# Mutating a minibinder against the toxin Doc

The target is the bacterial toxin Doc.

Target sequence: MIQYLTQAEVLFIHRAALAANGGLPGLRDVALLDSAVAQPRMSFGGRDLYPTVIEKAASLGFSLMNNHPFVDGNKRVGWAAMRTFLLLNDVPLRFLTEDGVRIALAIAAGQTSREELVEWITTHVLV

Starting binder sequence: DEEDLLESPLARALRAIARMALIIPLFVVIAYYDFGKYDSDDDDDDGGGPFNWSALFKFLAESYISFVKEQLDKAKDDYFNDDSDRQ

Co-folded model of the target and the binder:
Amino acid sequence: MIQYLTQAEVLFIHRAALAANGGLPGLRDVALLDSAVAQPRMSFGGRDLYPTVIEKAASLGFSLMNNHPFVDGNKRVGWAAMRTFLLLNDVPLRFLTEDGVRIALAIAAGQTSREELVEWITTHVLV
Amino acid sequence: DEEDLLESPLARALRAIARMALIIPLFVVIAYYDFGKYDSDDDDDDGGGPFNWSALFKFLAESYISFVKEQLDKAKDDYFNDDSDRQ
């Protein structure tokens, strides 16, 4: 059974990220947060829009990074939420820190698609 | 515990509390590998600063305690007032 993150859990992760290395608190738009948190469960015609754990985690992380629901820390919370989602579902990753930073920055700049993020995750699953 | 198609307010609170207890160590692992072991770059979103393990652990301890209290208070309120729910 796939383990999903709730809004409250994502909010906690955001505050933890700020506590760890700074930034202004605050939620700019709760509807943008709700939209991002809802992505992994989205369905059409009774079929999941994102059927796999990796696709679901990417949908959450990508939406948080691009929707910018928070004042600060949208990249950090998007990354941390995605990684937490993967770990809750037994998908640990292995990568160089620079590569993770690079893809997170590319997503936030609109230069990397959600599908490219899925491929990146798939090639970095710890085996 | 009591089970039906919808969780009781107490069961919902306990599940949320247990879930957060699982998420905290996962976040610590992510922070160790991704965020602060090395010189971190500034995050353009927010002007992030140096990583602070002491601040993180203090936050986690204080916030989890507050989260537990909030969940139990919410469950008590929902038990006595079962007509308020936002979608």
């Amino acid at each position: 059974m796939i383990q999903y993150l709730t809004q409250a859990e994502v909010l906690f992760i955001h505050r933890a990220a700020l506590a760890a290395n700074g930034g202004l608190p605050g939620l700019r738009d709760v509807a943008l947060l709700d939209s991002a948190v809802a992505q992994p469960r989205m369905s059409f015609g009774g079929r999941d829009l994102y059927p796999t754990v990796i696709e679901k985690a990417a949908s959450l992380g990508f939406s948080l990074m691009n929707n910018h629901p928070f004042v600060d820390g949208n990249k950090r919370v998007g990354w941390a939420a995605m990684r937490t989602f993967l770990l809750l579902n037994d998908v640990p990753l292995r990568f160089l820190t620079e590569d993770g930073v690079r893809i997170a920055l590319a997503i936030a700049a609109g230069q990397t698609s959600r599908e490219e993020l899925v491929e990146w995750i798939t090639t970095h699953v710890l085996v | 515990d009591e089970e039906d198609l919808l969780e009781s307010p107490l069961a919902r609170a306990l599940r949320a509390i247990a879930r957060m207890a699982l998420i905290i160590p996962l976040f610590v692992v992510i922070a160790y590998y991704d965020f602060g072991k090395y010189d971190s770059d500034d995050d353009d979103d927010d002007g992030g600063g140096p990583f602070n393990w002491s601040a993180l652990f203090k936050f986690l301890a204080e916030s989890y305690i507050s989260f537990v209290k909030e969940q139990l208070d919410k469950a008590k309120d929902d038990y006595f007032n079962d007509d308020s729910d936002r979608q």

All structures and binding outcomes here are computational estimates, and none has been measured.

## Helix 2 and the loop that follows it

Q: In round 1, does p.Asp41Phe compromise recognition of the target?

A: No, recognition is predicted to improve. Asp41, in the binder's loop, has no lasting contact with Doc. Phe41 lies against the target's Arg76, Trp79, Val101 and Ala104, and the binder's Phe35 also gains a contact with Doc's Ala80. The ring probably helps by covering a largely nonpolar patch that suits a carboxylate poorly. The mutation is carried forward.

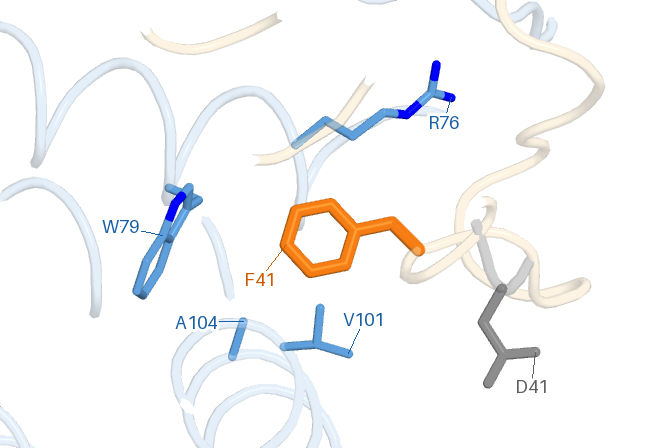
Close-up of p.Asp41Phe, with the old binder overlaid on the new pose, the old side chain gray, the new one orange, and Doc's Arg76, Trp79, Val101 and Ala104 blue. Dashes in these pictures mark polar contacts in a single prediction; the text goes by what most predictions agree on, which may be fewer bonds.

Q: In round 2, what is the net effect on binding when the best design so far receives p.Tyr38His?

A: No net effect is predicted. Tyrosine and histidine at this loop position both rest against Doc's Thr97, so the smaller ring seems sufficient for that contact. Tyr38 stays.

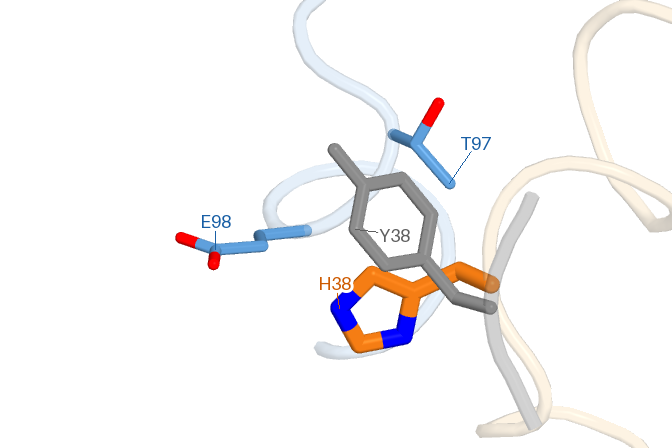
The p.Tyr38His site with Doc's Thr97 and Glu98.

Q: Which label fits round 3, p.Tyr33Glu + p.Asp42Ala: beneficial, detrimental or neutral?

A: Beneficial, by prediction. On helix 2, Glu33 keeps the backbone hydrogen bond that tyrosine makes to Doc's Thr97 and adds a salt bridge with Doc's Arg83. In the loop, Asp42 has no stable partner, whereas Ala42 sits against the target's Arg76. The binder's Phe41 trades Arg76 for Gly100, and its Phe35 loses touch with Trp79.

Either the new charge pair or the alanine's packing could account for the gain, and this round cannot separate them. Both mutations join the best design so far.

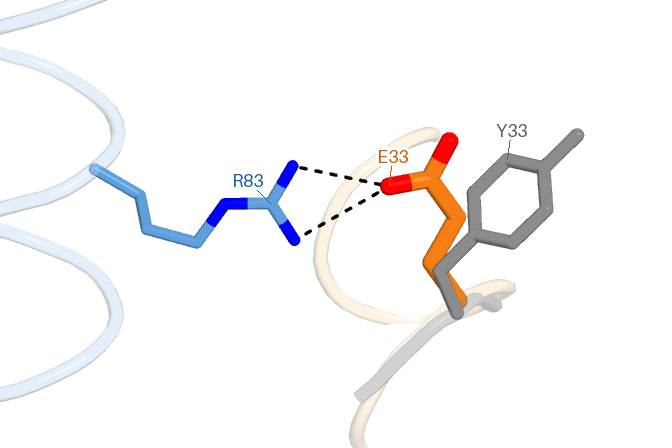
The p.Tyr33Glu site with Doc's Arg83.

Q: Is p.Ile24Arg + p.Phe35Val, in round 4, worth making?

A: Probably not, as binding is predicted to fall sharply. Both positions are on helix 2. Phe35 lies against Doc's Arg76 and Ala80, but the shorter valine holds on to neither. Arg24 still meets Doc's Phe12, though it puts a charge where isoleucine offers a purely nonpolar surface.

Nearby, the binder's Ile23 moves from the target's Ile13 and Thr84 to Phe12, Met20 loses Glu9, and Phe41 picks up Lys75 and Arg76. The missing ring, the added charge or both may be responsible. Neither mutation is kept.

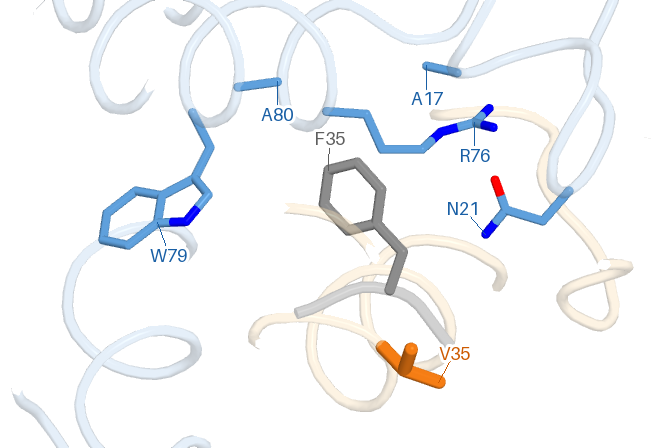
The p.Phe35Val site with Doc's Ala17, Asn21, Arg76, Trp79 and Ala80.

Q: Round 5 tries p.Tyr38His again, now alongside Glu33 and Ala42. Does it compromise recognition?

A: No, predicted recognition is unaffected. Histidine once more preserves the contact with Doc's Thr97, which suggests that the tyrosine hydroxyl contributes little in either background. Tyr38 is retained.

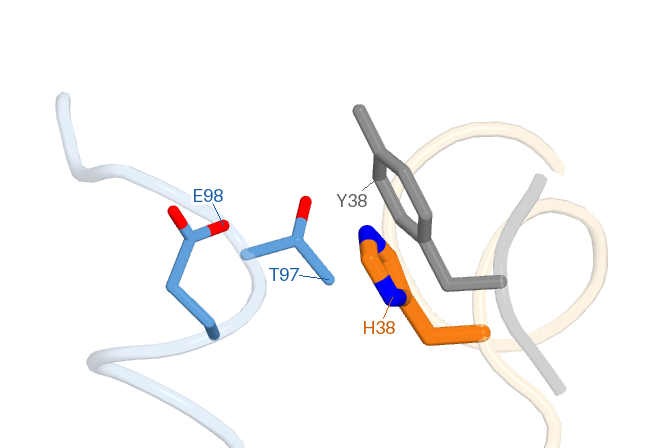
The p.Tyr38His position beside the target's Thr97 and Glu98.

## Positions across the helices and the connecting loop

Q: What net effect does p.Glu3Pro + p.Val29Arg have on binding in round 6?

A: Essentially none is expected. Position 3, in helix 1, forms no steady contact with Doc as glutamate or proline. Val29 on helix 2 also lacks a partner, while Arg29 comes close to the target's Arg83. Like charges repel, but a flexible, exposed arginine may be able to limit the cost. The pair is set aside.

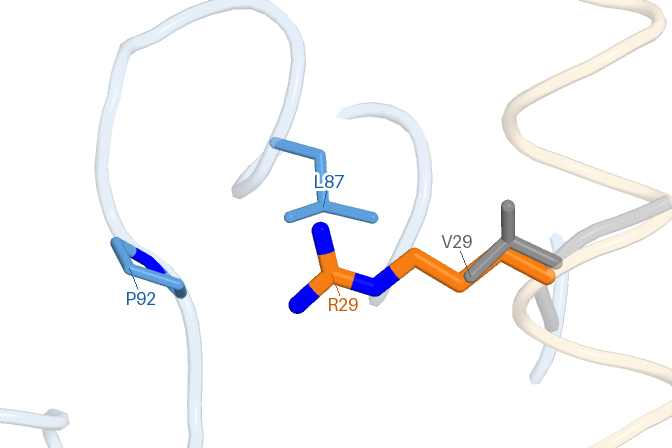
The p.Val29Arg site with Doc's Leu87 and Pro92.

Q: Is round 7, p.Asp39Asn + p.Phe67His, beneficial, detrimental or neutral?

A: Neutral in the model. Asp39 in the loop only grazes Doc's Asn21, and asparagine gives up that faint contact. Position 67 on helix 3 engages the target with neither ring.

The binder's Ile23 and Met20 shift as they do in round 4, this time without a penalty, so that rearrangement alone is unlikely to explain the earlier loss. The best design so far is unchanged.

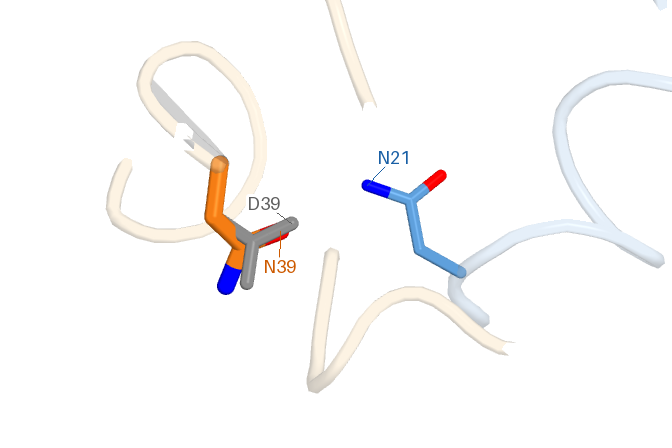
The p.Asp39Asn site with Doc's Asn21.

Q: Round 8 makes the reversion p.Phe41Asp. Is it worth it?

A: Probably not, since weaker binding is predicted. Phe41 covers Doc's Trp79, Gly100, Val101 and Ala104, and aspartate abandons them all. The binder's Ala42 also loses the target's Arg76. Its Asp45 gains a salt bridge with Doc's Lys75, which apparently does not compensate. This single mutation mirrors round 1 and supports the value of a nonpolar ring here. Phe41 stays.

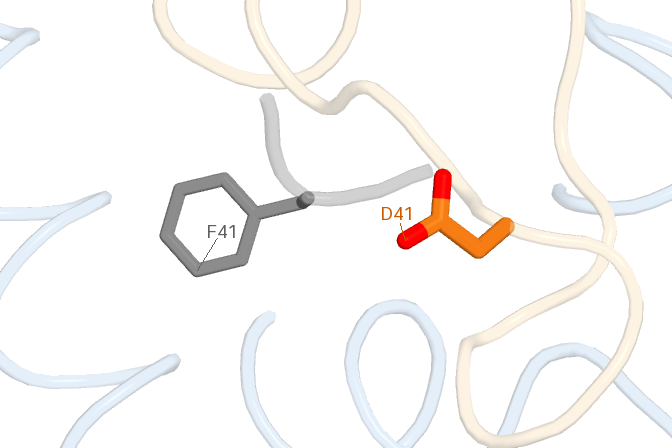
Close-up of p.Phe41Asp, with the old binder overlaid on the new pose and no target residue near enough to draw.

Q: Does p.Lys37Pro, in round 9, compromise recognition of Doc?

A: No, the prediction is about the same. Neither residue at this loop position has a persistent target contact. Proline restricts the backbone and removes a positive charge, and the loop seems to accommodate both changes. The mutation is not adopted.

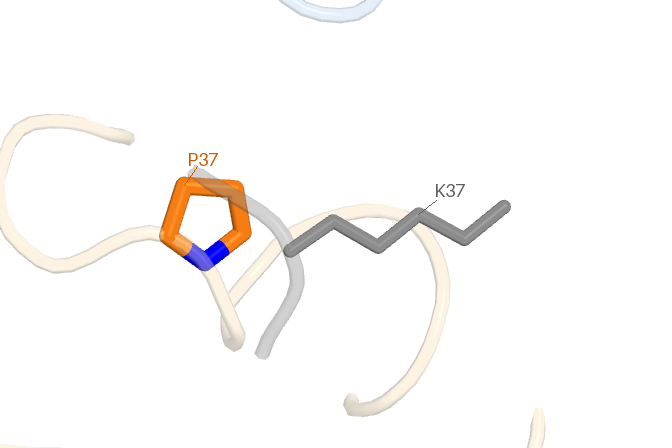
The p.Lys37Pro site, with no target residue near enough to draw.

Q: In round 10, what is the net effect of p.Asn52Ser on binding?

A: No net change is predicted. The backbone of this loop residue hydrogen-bonds to the backbone of Doc's Ala20 before and after the mutation. Such a bond does not directly involve the side chain, which probably explains why one small polar residue can replace another. Asn52 remains.

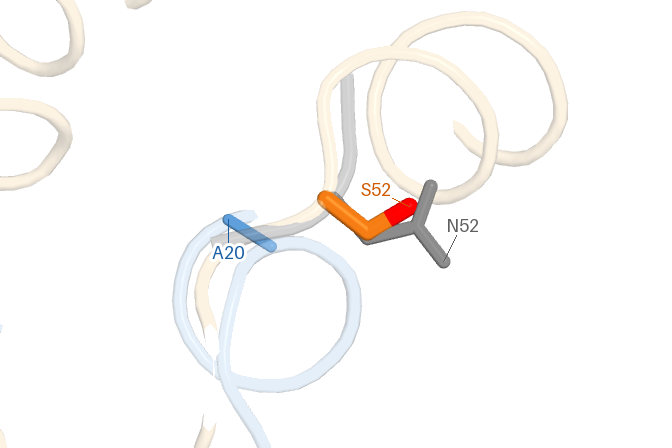
The p.Asn52Ser site with Doc's Ala20.

## The face around Doc's Phe12, the loops and helix 3

Q: Choose a label for p.Met20Phe in round 11: beneficial, detrimental or neutral?

A: Neutral, as computed. Met20 on helix 2 touches Doc's Glu9 and Phe12, whereas Phe20 keeps only Phe12. The binder's Ile23 also turns toward Phe12, leaving the target's Ile13 and Thr84. One large nonpolar residue seems to serve about as well as the other, with packing redistributed but not improved. Met20 is retained.

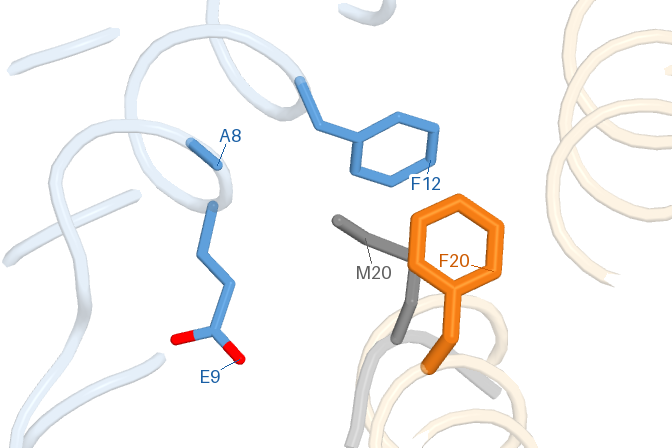
The p.Met20Phe site with Doc's Ala8, Glu9 and Phe12.

Q: Would p.Phe41Asp + p.Ala42Asp be worthwhile in round 12?

A: Probably not, because predicted binding drops. With both loop aspartates restored, position 41 leaves Doc's Trp79, Gly100, Val101 and Ala104, and position 42 leaves Arg76. The binder's Tyr38 also comes away from the target's Thr97, suggesting a broader loosening of this stretch. Round 8 shows that losing Phe41 is enough to hurt, so the share due to Asp42 is unclear. Both reversions are rejected.

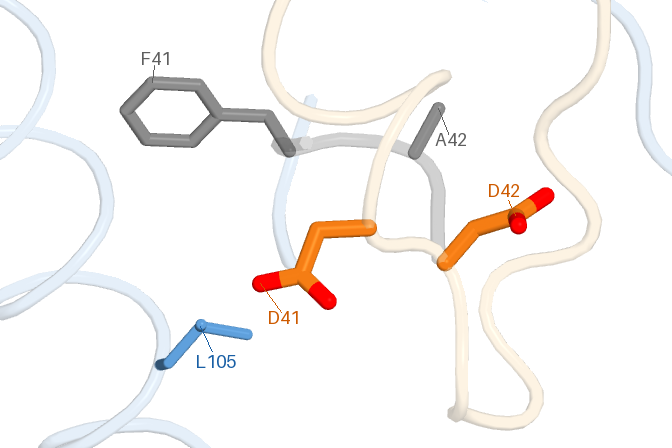
Close-up of p.Phe41Asp + p.Ala42Asp with Doc's Leu105, the old binder overlaid on the new pose.

Q: In round 13, does p.Ser63Val compromise recognition of the target?

A: Yes, recognition is predicted to suffer. Serine and valine at this helix 3 position both touch Doc's Phe12, so the contacts do not explain the loss. Valine's branched side chain may fit the space less well or be less comfortable in a helix, but both ideas are conjecture. Ser63 stays.

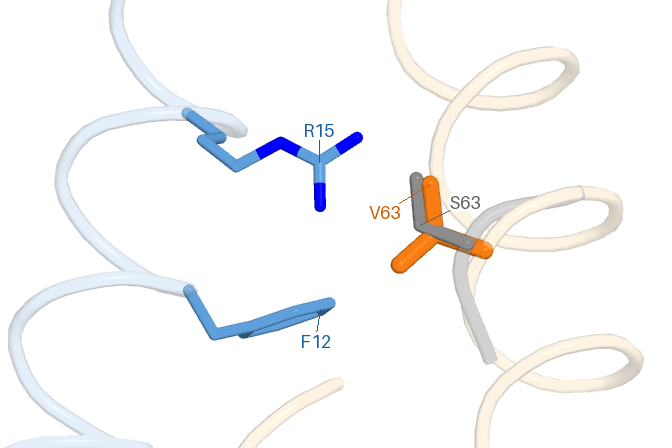
The p.Ser63Val site with Doc's Phe12 and Arg15.

Q: What is the net effect on binding of p.Asp1Asn in round 14?

A: None is expected. Asp1, at the binder's amino terminus, has no settled contact with the target, and Asn1 merely brushes Doc's Arg41. So slight an encounter at a chain end probably contributes little. The mutation is left out.

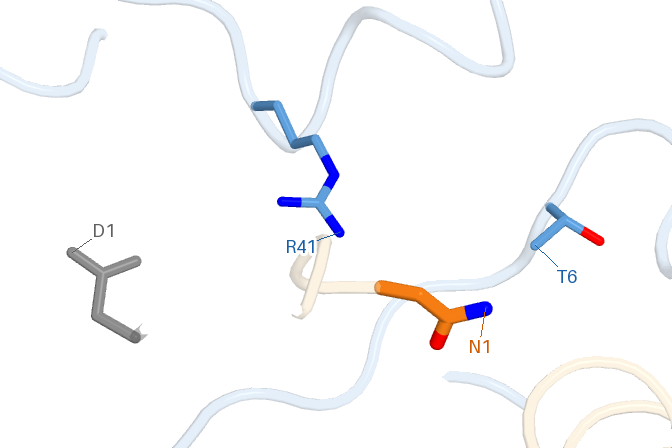
Close-up of p.Asp1Asn with Doc's Thr6 and Arg41, the old binder overlaid on the new pose.

Q: How should round 15, p.Asp46Arg + p.Ala55Trp, be labelled: beneficial, detrimental or neutral?

A: Detrimental, according to the prediction. The loop's Asp46 nestles against Doc's Gly73 and Lys75. It hydrogen-bonds to the target's backbone from Gly73 through Arg76 and forms salt bridges with Lys75 and Arg76. Arg46 loses this network, instead lying against Doc's Leu24 and making a backbone hydrogen bond to Asp72.

On helix 3, position 55 only skims Doc's Ala19 as either alanine or tryptophan. The binder's Phe35 regains the target's Trp79, and Phe41 swaps Gly100 for Arg76. Reversing the charge beside a positive site is the likelier cause, although tryptophan's effect is not isolated. Neither mutation is kept.

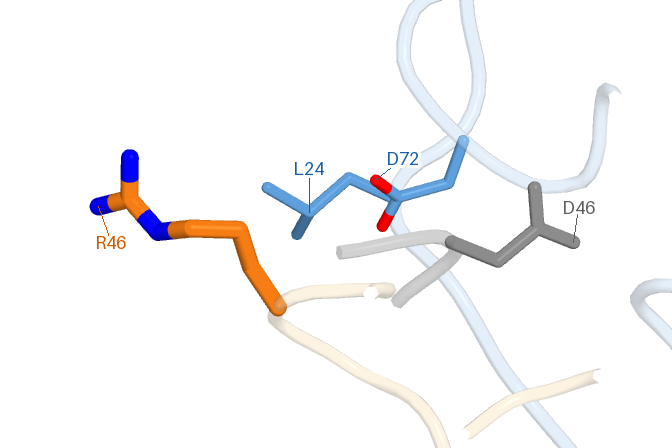
Close-up of p.Asp46Arg with Doc's Leu24 and Asp72, the old binder overlaid on the new pose.

Q: Is p.Tyr38His + p.Ala55Ser worth making in round 16?

A: Not for binding, where no change is expected. His38 again keeps the loop's contact with Doc's Thr97. Ser55 turns alanine's glancing touch into a hydrogen bond with the backbone of Doc's Ala19. At the interface edge, that bond may simply replace one with water. The best design so far stands.

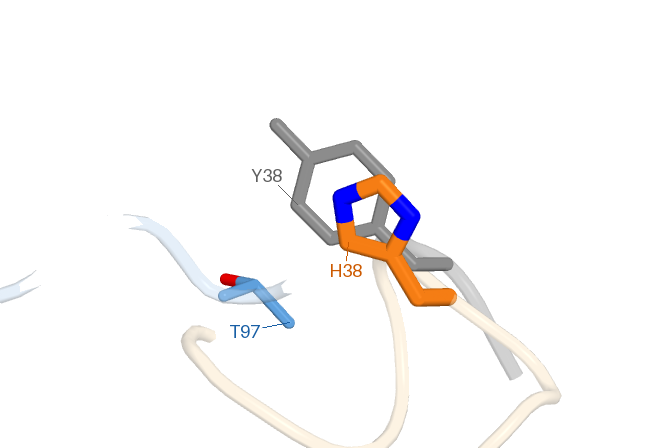
The p.Tyr38His site with Doc's Thr97.

Q: Does p.Met20Phe + p.Leu72Phe compromise recognition in round 17?

A: No, modelled recognition holds steady. As in round 11, Phe20 keeps Doc's Phe12 but loses Glu9, and the binder's Ile23 exchanges the target's Ile13 and Thr84 for Phe12. Position 72 on helix 3 has no regular contact with Doc before or after, so its new ring seems to add nothing to the interface. The pair is not carried forward.

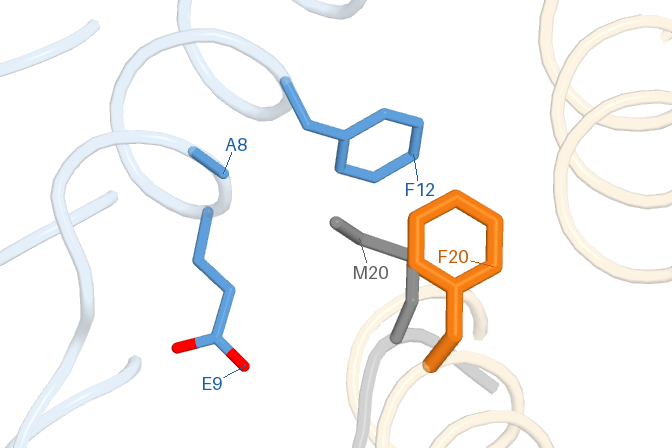
The p.Met20Phe position beside the target's Ala8, Glu9 and Phe12.

Q: In round 18, what net effect does p.Gln71Arg have on binding?

A: No net effect is predicted. Gln71 on helix 3 has no stable target partner. The longer arginine just reaches Doc's Ala8, whose methyl side chain offers no charge to pair with. Gln71 stays.

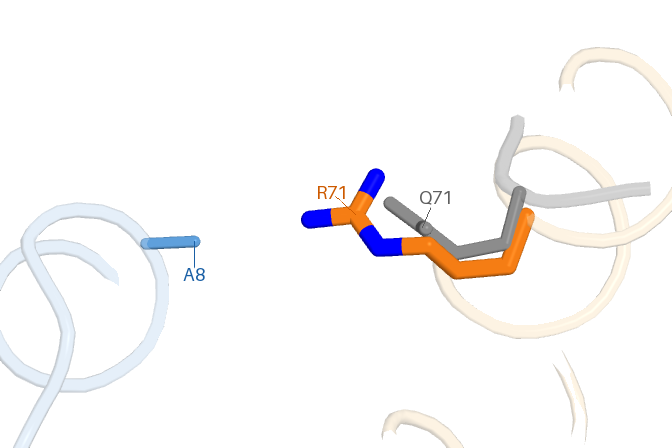
The p.Gln71Arg site with Doc's Ala8.

## The whole interface

The best design overall comes from round 3 and carries p.Tyr33Glu + p.Asp41Phe + p.Asp42Ala. It is predicted to bind better than the starting binder, and its interface is modelled with confidence.

Final binder sequence: DEEDLLESPLARALRAIARMALIIPLFVVIAYEDFGKYDSFADDDDGGGPFNWSALFKFLAESYISFVKEQLDKAKDDYFNDDSDRQ

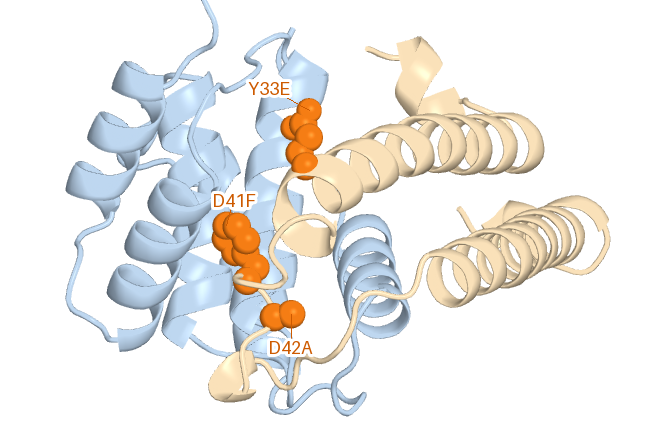
The final complex, with Doc pale blue, the binder pale orange and the side chains that differ from the start as orange spheres.

The predictions favor a binder that covers Doc's nonpolar surfaces and meets its positive charges with acidic residues. The clearest preference is for a nonpolar ring at binder position 41, over the target's Trp79, Gly100, Val101 and Ala104. Binder Asp46 suits Doc's Gly73 to Arg76 segment, and Glu33 joins Asp34 at Doc's Arg83. Glu33 and the small Ala42 are supported as a pair.

The binder's helices supply a broad nonpolar face through Met20, Leu22, Ile23, Ile24, Leu26, Phe27, Ile30, Phe35, Leu56, Phe59 and Leu60. This face covers Doc's surface from Phe12 to Ala20 and from Ala80 to Leu88, while binder Arg19 pairs with Doc's Glu9. Most of these roles are inferred from the modelled structure alone. Binder positions 20, 37, 38 and 52 tolerate the replacements tried, and mutations at the fringe bring no predicted gain.

The predictions argue against aspartate at binder position 41 and valine at 63. They also disfavor Arg46 with Trp55 and, most strongly, Arg24 with Val35.